# Substitutions in a minibinder against a Streptomycetaceae helicase

The target is a helicase from Streptomycetaceae, possibly a single domain of it: MSDTEQIDGTAVVTAYFEDRITEAQKEVEEARAALAAAEAKVEQRQAERDTFVRDGLLHPATYNSETGQPQWALCQWAQTRSARVAFKGLTPEGDAVFNRLRAEEKAVHQWLRERGYTLPAPFREEVAE

The starting minibinder has 63 residues: SEEELRSRQKSYRDHKRSYDNLKSFVDSTPGPPEVFVKQAATMKEYLDIQKRDIKKLEAELAQ

Structure prediction before any mutation:
């Protein structure tokens, strides 16, 4: 097969069209990726709706709208830690109520996890072993 | 001290905001989950204690 003698204009024009085909194929791949991302968003929003319907939680003030994790308003660990510091040296009665509150926040955290909410681990940067 | 008082006042306001949201949910929801009912009741009790402690510190600093 010896048709290599014809590489002047034909080869250049052929390469031009192949480049244009390659660019169009890249555009198709990018469109497919964008579609897949959009479909994933739909699935995520459906799961969020289903969780909402299942749990019966309708009140917007129970949710932290900025994070989409409304239970964080119920389990504001840093605020409970601030209250613990504030209790130091005042009353054993206050400490007992605070400990009960902490246990109940743990129960709420568990209740939410059982229903499929993804929650960050409790904040523990200063807890000694 | 004055720094301790400010810290306790901030803690009270933060917890009160959280409690008001939780209580609004409990009051507006028929048959609310028991864990939230218990938490709201205990948060109310805790806020009352924080308020009492703040008043005690205010009185001590005013002397």

All structures and binding effects described here are computed, not measured.

## Trial 1: R17P

What does R17P in the binder's helix 1 do to binding?

Prediction: It weakens binding. R17 only grazes target Q79, and proline makes no lasting contact. Proline probably disturbs the helix, and binder E45 also ends up near the like-charged target E93. The starting design remains the current lead.

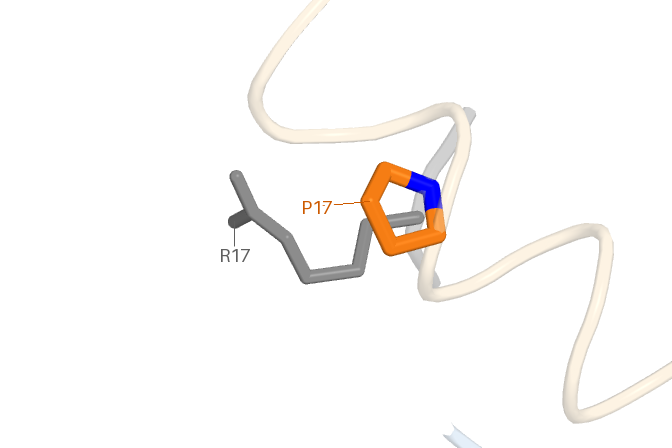
R17P, with the old binder laid onto the new pose, the old side chain gray and the new one orange; target residues, blue elsewhere, are too distant to draw. Only one of the repeated predictions is pictured each time, with dashes for its possible hydrogen bonds; the text counts only contacts that most of the models share.

## Trial 2: V35Y

Does V35Y in helix 2 give the target a stronger partner than the current lead?

Prediction: No, a far weaker one. Binder V35 rests against target V108 and W111, whereas the tyrosine variant cannot be placed reliably. The rigid ring may be too bulky for this hydrophobic patch. V35 stays.

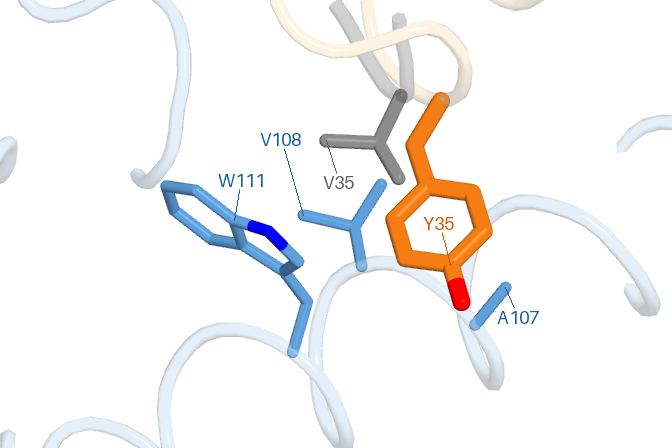
V35Y with target A107, V108 and W111.

## Trial 3: E45W

After E45W in helix 2, does the binder hold the target more or less avidly?

Prediction: Far less avidly, it seems. Binder E45 lies against target V97 and forms a salt bridge with target R100. With tryptophan, no dependable pose emerges, perhaps because of the lost charge, the added bulk or both. E45 is kept.

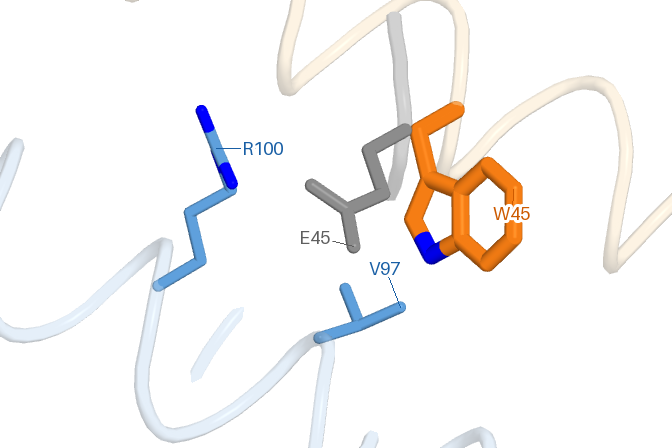
E45W with target V97 and R100.

## Trial 4: Q39Y

Where does Q39Y in helix 2 stand relative to the current lead?

Prediction: Ahead of it. Glutamine only skims the target, while tyrosine packs against target W77, L101, E104, E105 and V108, apparently filling vacant space. As the pose shifts, binder H15 meets target A86 and binder Q50 hydrogen-bonds to the backbone of target F87, although binder Y46 leaves target V97. Q39Y is carried forward.

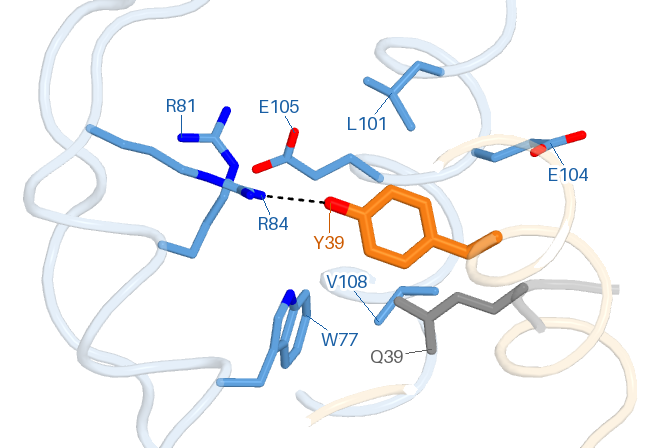
Q39Y with target W77, L101, E104, E105 and V108.

## Trial 5: D53N

What does D53N in helix 2 do to binding?

Prediction: It weakens binding. Both side chains touch target L90, but only aspartate hydrogen-bonds to its backbone, suggesting that a carboxylate is the better acceptor here. The pose moves, and binder L57 loses contact with the same leucine. D53 stays.

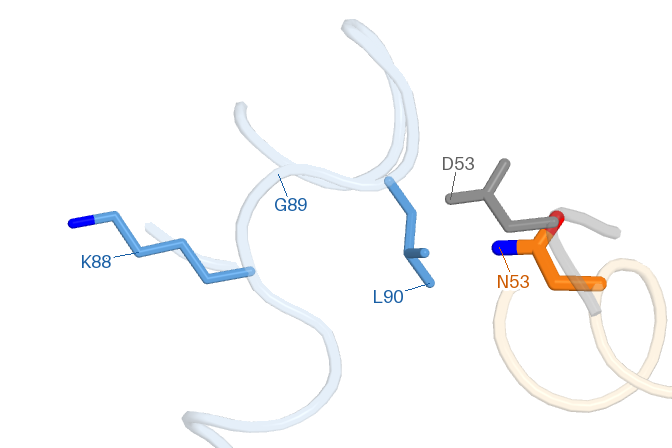
D53N with target K88, G89 and L90.

## Trial 6: R52E

Does R52E in helix 2 make a stronger partner than the current lead?

Prediction: No, an equivalent one. The salt bridge to target E93 disappears, and glutamate finds no stable partner. Binder I49 and L57 lose target E93 and L90, respectively, while binder S28 gains target P70. Either the bridge adds little or the new contact may compensate. R52E is not adopted.

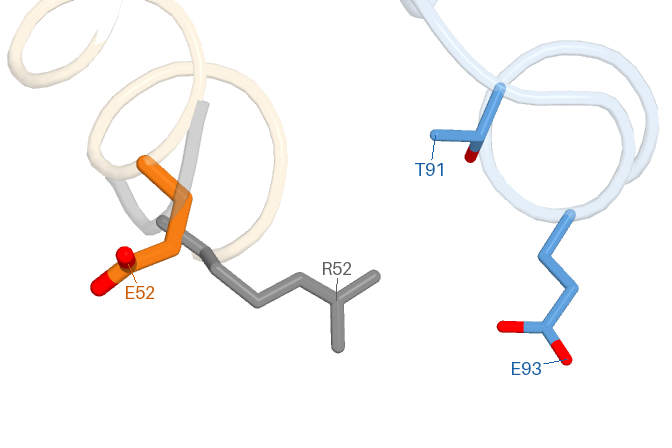
R52E with target T91 and E93.

## Trial 7: T29S

After T29S in the binder's loop, is binding more or less avid?

Prediction: Apparently neither. Threonine touches target G56, while serine, a methyl group smaller, has no persistent contact. That interaction seems dispensable, and the current lead is unchanged.

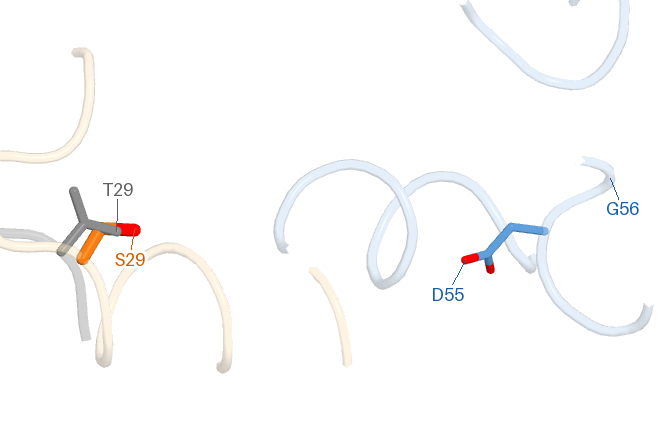
T29S with target D55 and G56.

## Trial 8: V35M

Where does V35M in helix 2 stand against the current lead?

Prediction: About level with it. Methionine keeps valine's contacts with target V108 and W111 but loses A107, and binder Y39 gains a hydrogen bond to target E105. A flexible hydrophobic chain may fit where tyrosine's ring does not. V35 is retained.

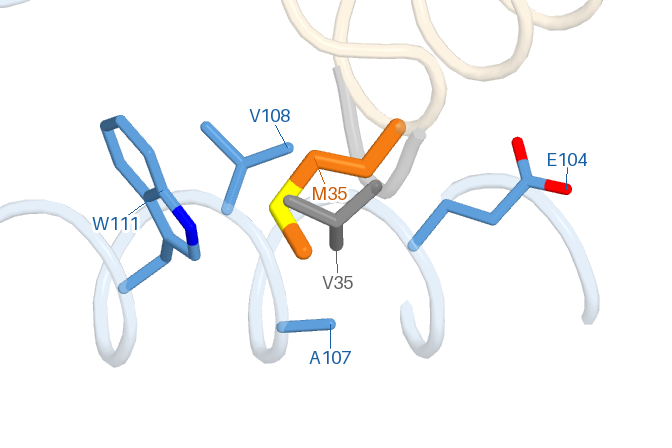
V35M with target E104, A107, V108 and W111.

## Trial 9: S18Q

What does S18Q in helix 1 do to binding?

Prediction: Nothing notable; binding holds steady. Serine hydrogen-bonds to target W77, whereas the longer glutamine merely brushes target Q79 through A83. That bond appears to matter little in this pose. S18 stays.

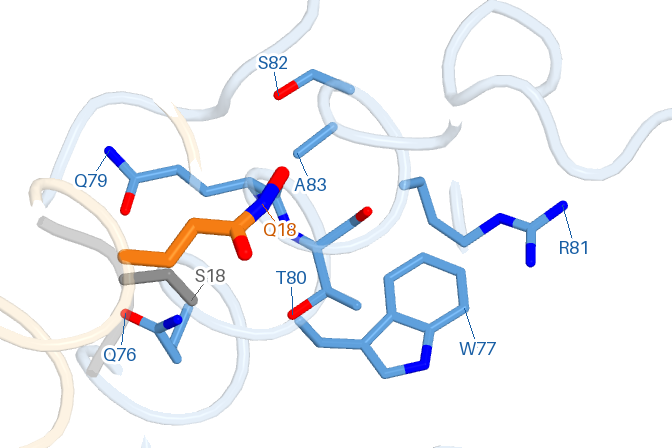
S18Q with target Q76, W77 and Q79 through A83.

## Trial 10: H15F

Does H15F in helix 1 give the target a stronger partner than the current lead?

Prediction: Yes, a stronger partner. Histidine lies against target R84 and A86; phenylalanine instead reaches target Q79, A83 and L101, where a nonpolar ring plausibly suits the alanine and leucine. In the shifted pose, binder R8 gains target A86 and L90, while binder S7 and S11 leave target F87 and S11 loses its hydrogen bond to the target V85 backbone. H15F joins Q39Y in the current lead.

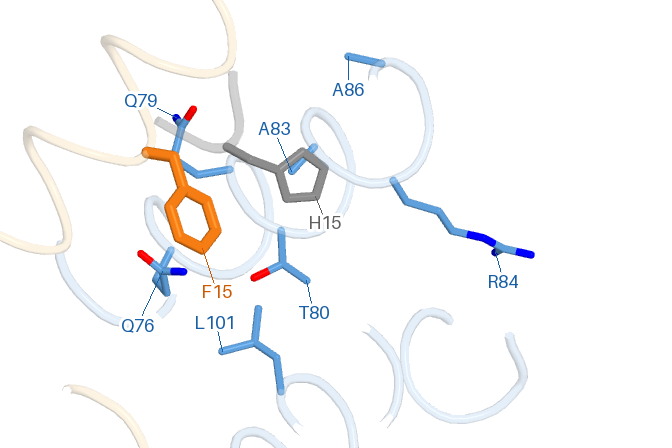
H15F with target Q79, A83, R84, A86 and L101.

## Trial 11: Y39S

After Y39S in helix 2, does the binder hold the target more or less avidly?

Prediction: Less avidly, it seems. Tyrosine now hydrogen-bonds to target Q76 and E105 and packs against them and target L101, E104 and V108. Serine looks too short to do either. The pose changes, and binder S11, D14 and S18 lose contacts as well. Y39 is kept.

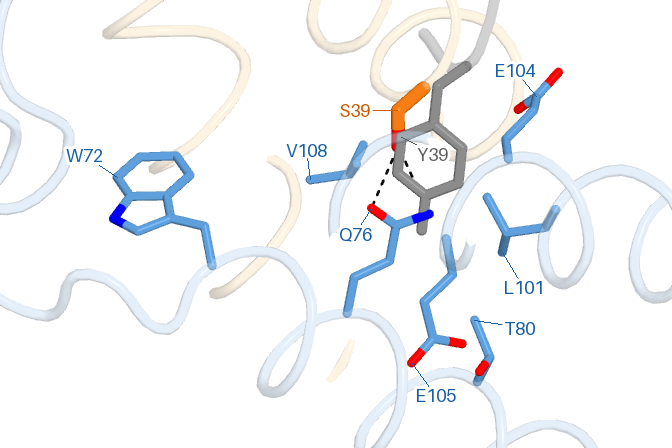
Y39S with target Q76, L101, E104, E105 and V108.

## Trial 12: R8Q

Where does R8Q in helix 1 stand relative to the current lead?

Prediction: Ahead of it. Arginine hydrogen-bonds to the target A86 backbone and touches target A86, F87 and L90; glutamine keeps only L90. The benefit may come from the accompanying change of pose: binder S11 and Y12 settle against target F87 and binder F15 against target R84, at the cost of contacts with target Q79 and S82. R8Q is carried forward.

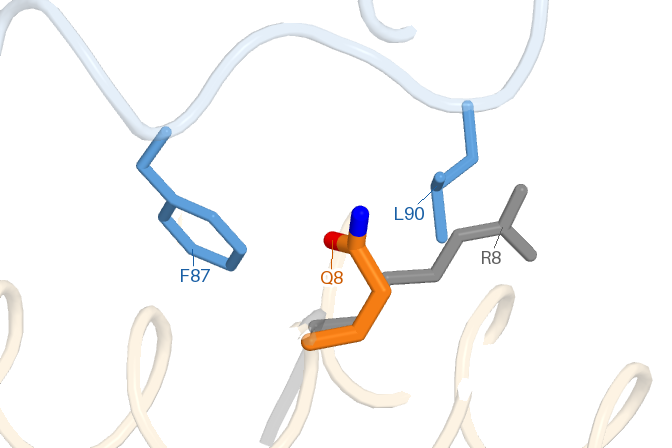
R8Q with target F87 and L90, the old binder laid onto the new pose.

## Trial 13: I49V

What does I49V in helix 2 do to binding?

Prediction: It weakens binding greatly. Isoleucine spans target E93 and V97, while valine meets target G94 instead. The binder shifts, its Q8 leaving target L90 and its Y12 and F15 leaving target F87. Isoleucine's extra carbon may help seat both helices. I49 stays.

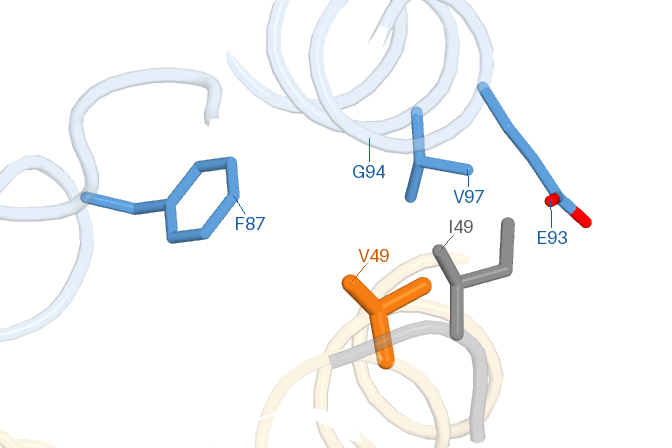
I49V with target F87, E93, G94 and V97.

## Trial 14: F25L

Does F25L in helix 1 make a stronger partner than the current lead?

Prediction: No, a weaker one. Phenylalanine covers target P70 and L74, a nonpolar surface that probably suits its broad ring. Leucine only grazes target L58, and binder S18 and N21 lose target R84 and Q76, respectively. F25 is retained.

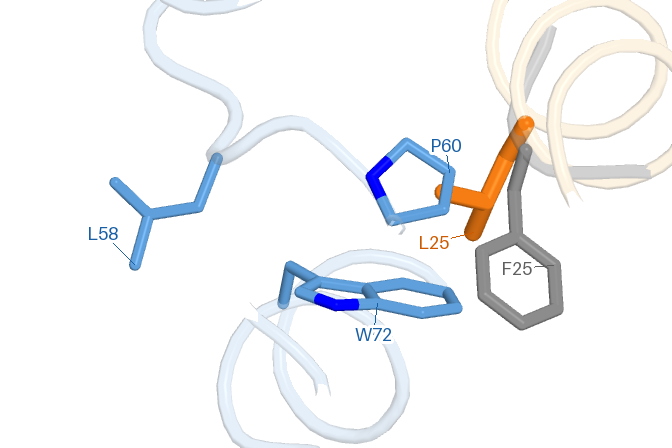
F25L with target L58, P60 and W72, the old binder laid onto the new pose.

## Trial 15: Y39L

After Y39L in helix 2, is binding more or less avid?

Prediction: Far less avid, it seems. Of tyrosine's packing against target W77, L101, E104, E105 and V108, leucine preserves only V108, and the hydrogen bonds to target R84 and E105 vanish. The pose moves, bringing binder I49 to target G94 but costing binder Q8, Y12 and F15 contacts. As with serine, the missing ring and its far-reaching hydroxyl are likely causes. Y39 stays.

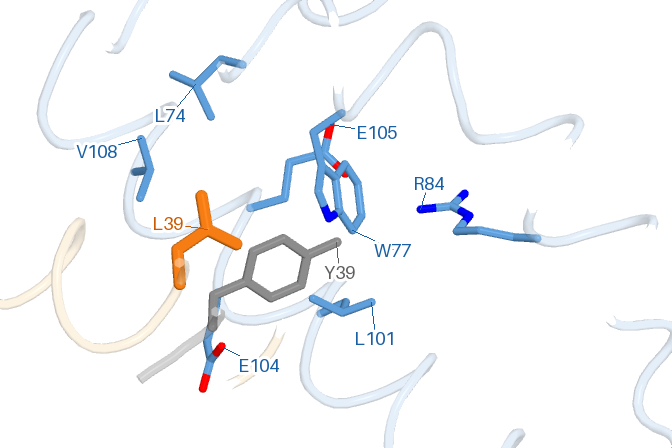
Y39L with target W77, R84, L101, E104, E105 and V108.

## Trial 16: S18Y

Where does S18Y in helix 1 stand against the current lead?

Prediction: Far behind it. Serine now hydrogen-bonds to target T80 and R84. Tyrosine instead bonds to the backbone of target W77 and A78 and leans on W77, but the binder shifts and its Y12, F15 and N21 lose contacts. The ring may push helix 1 out of place, whereas flexible glutamine is tolerated in an earlier lead. S18 is kept.

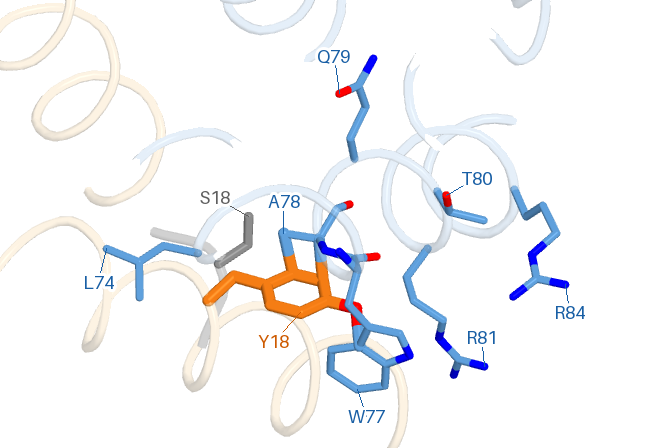
S18Y with target W77, A78, T80 and R84.

## Trial 17: F25V

What does F25V in helix 1 do to binding?

Prediction: It weakens binding. Valine keeps target L74 but trades P70 for A73. Binder S18 no longer packs against target R84, nor binder N21 against target Q76 and W77. Like leucine, valine seems too small to replace the ring, so F25 stays.

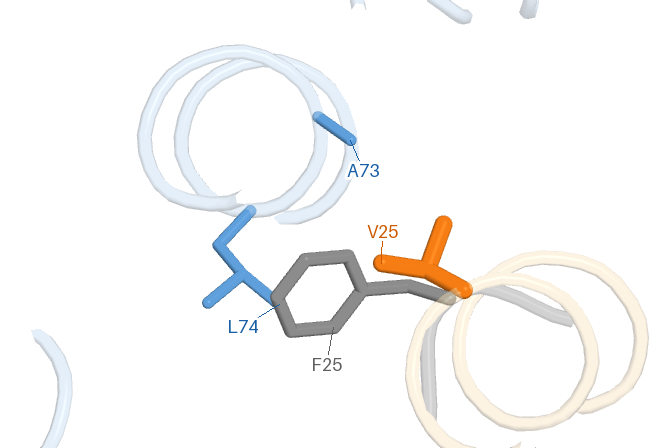
F25V with target A73 and L74.

## What this target wants from a binder

The best design overall carries R8Q/H15F/Q39Y. It has a confidently modelled interface and is predicted to bind far better than the starting design.

Its sequence is: SEEELRSQQKSYRDFKRSYDNLKSFVDSTPGPPEVFVKYAATMKEYLDIQKRDIKKLEAELAQ

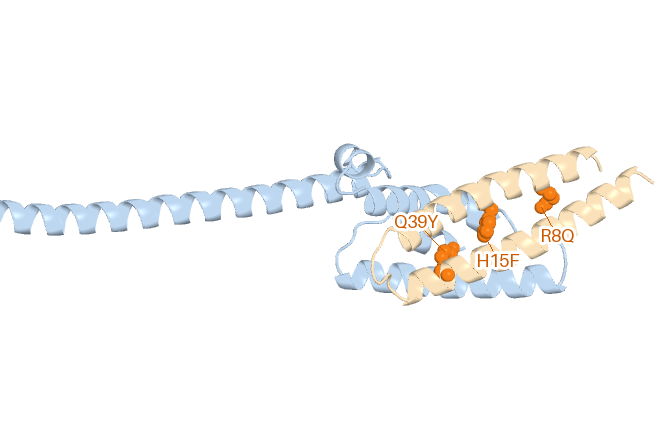
The final complex, with the target pale blue, the binder pale orange and the R8Q/H15F/Q39Y side chains as orange spheres.

The predictions favor aromatic side chains at three binder positions: Y39, which packs between target W77, L101 and V108 while hydrogen-bonding to target R84 and E105; F15, against target R84, F87 and L101; and F25, over target P70 and L74. They also favor isoleucine at binder position 49 beside target V97, aspartate at 53 by target L90 and T91, and glutamine over arginine at 8.

Binder E45, paired with target R100, is preferred to tryptophan, while the salt bridge from binder R52 appears optional. Binder F36 and Y46 make broad modelled contacts, but their importance is untested.

The predictions disfavor proline at binder position 17, tyrosine at 18 or 35, and smaller side chains at 25, 39 or 49. Position 18 suits serine, and 35 accepts valine or methionine. Several of the large predicted losses come with a shifted pose and broken contacts elsewhere, so a substitution is best judged across the whole interface.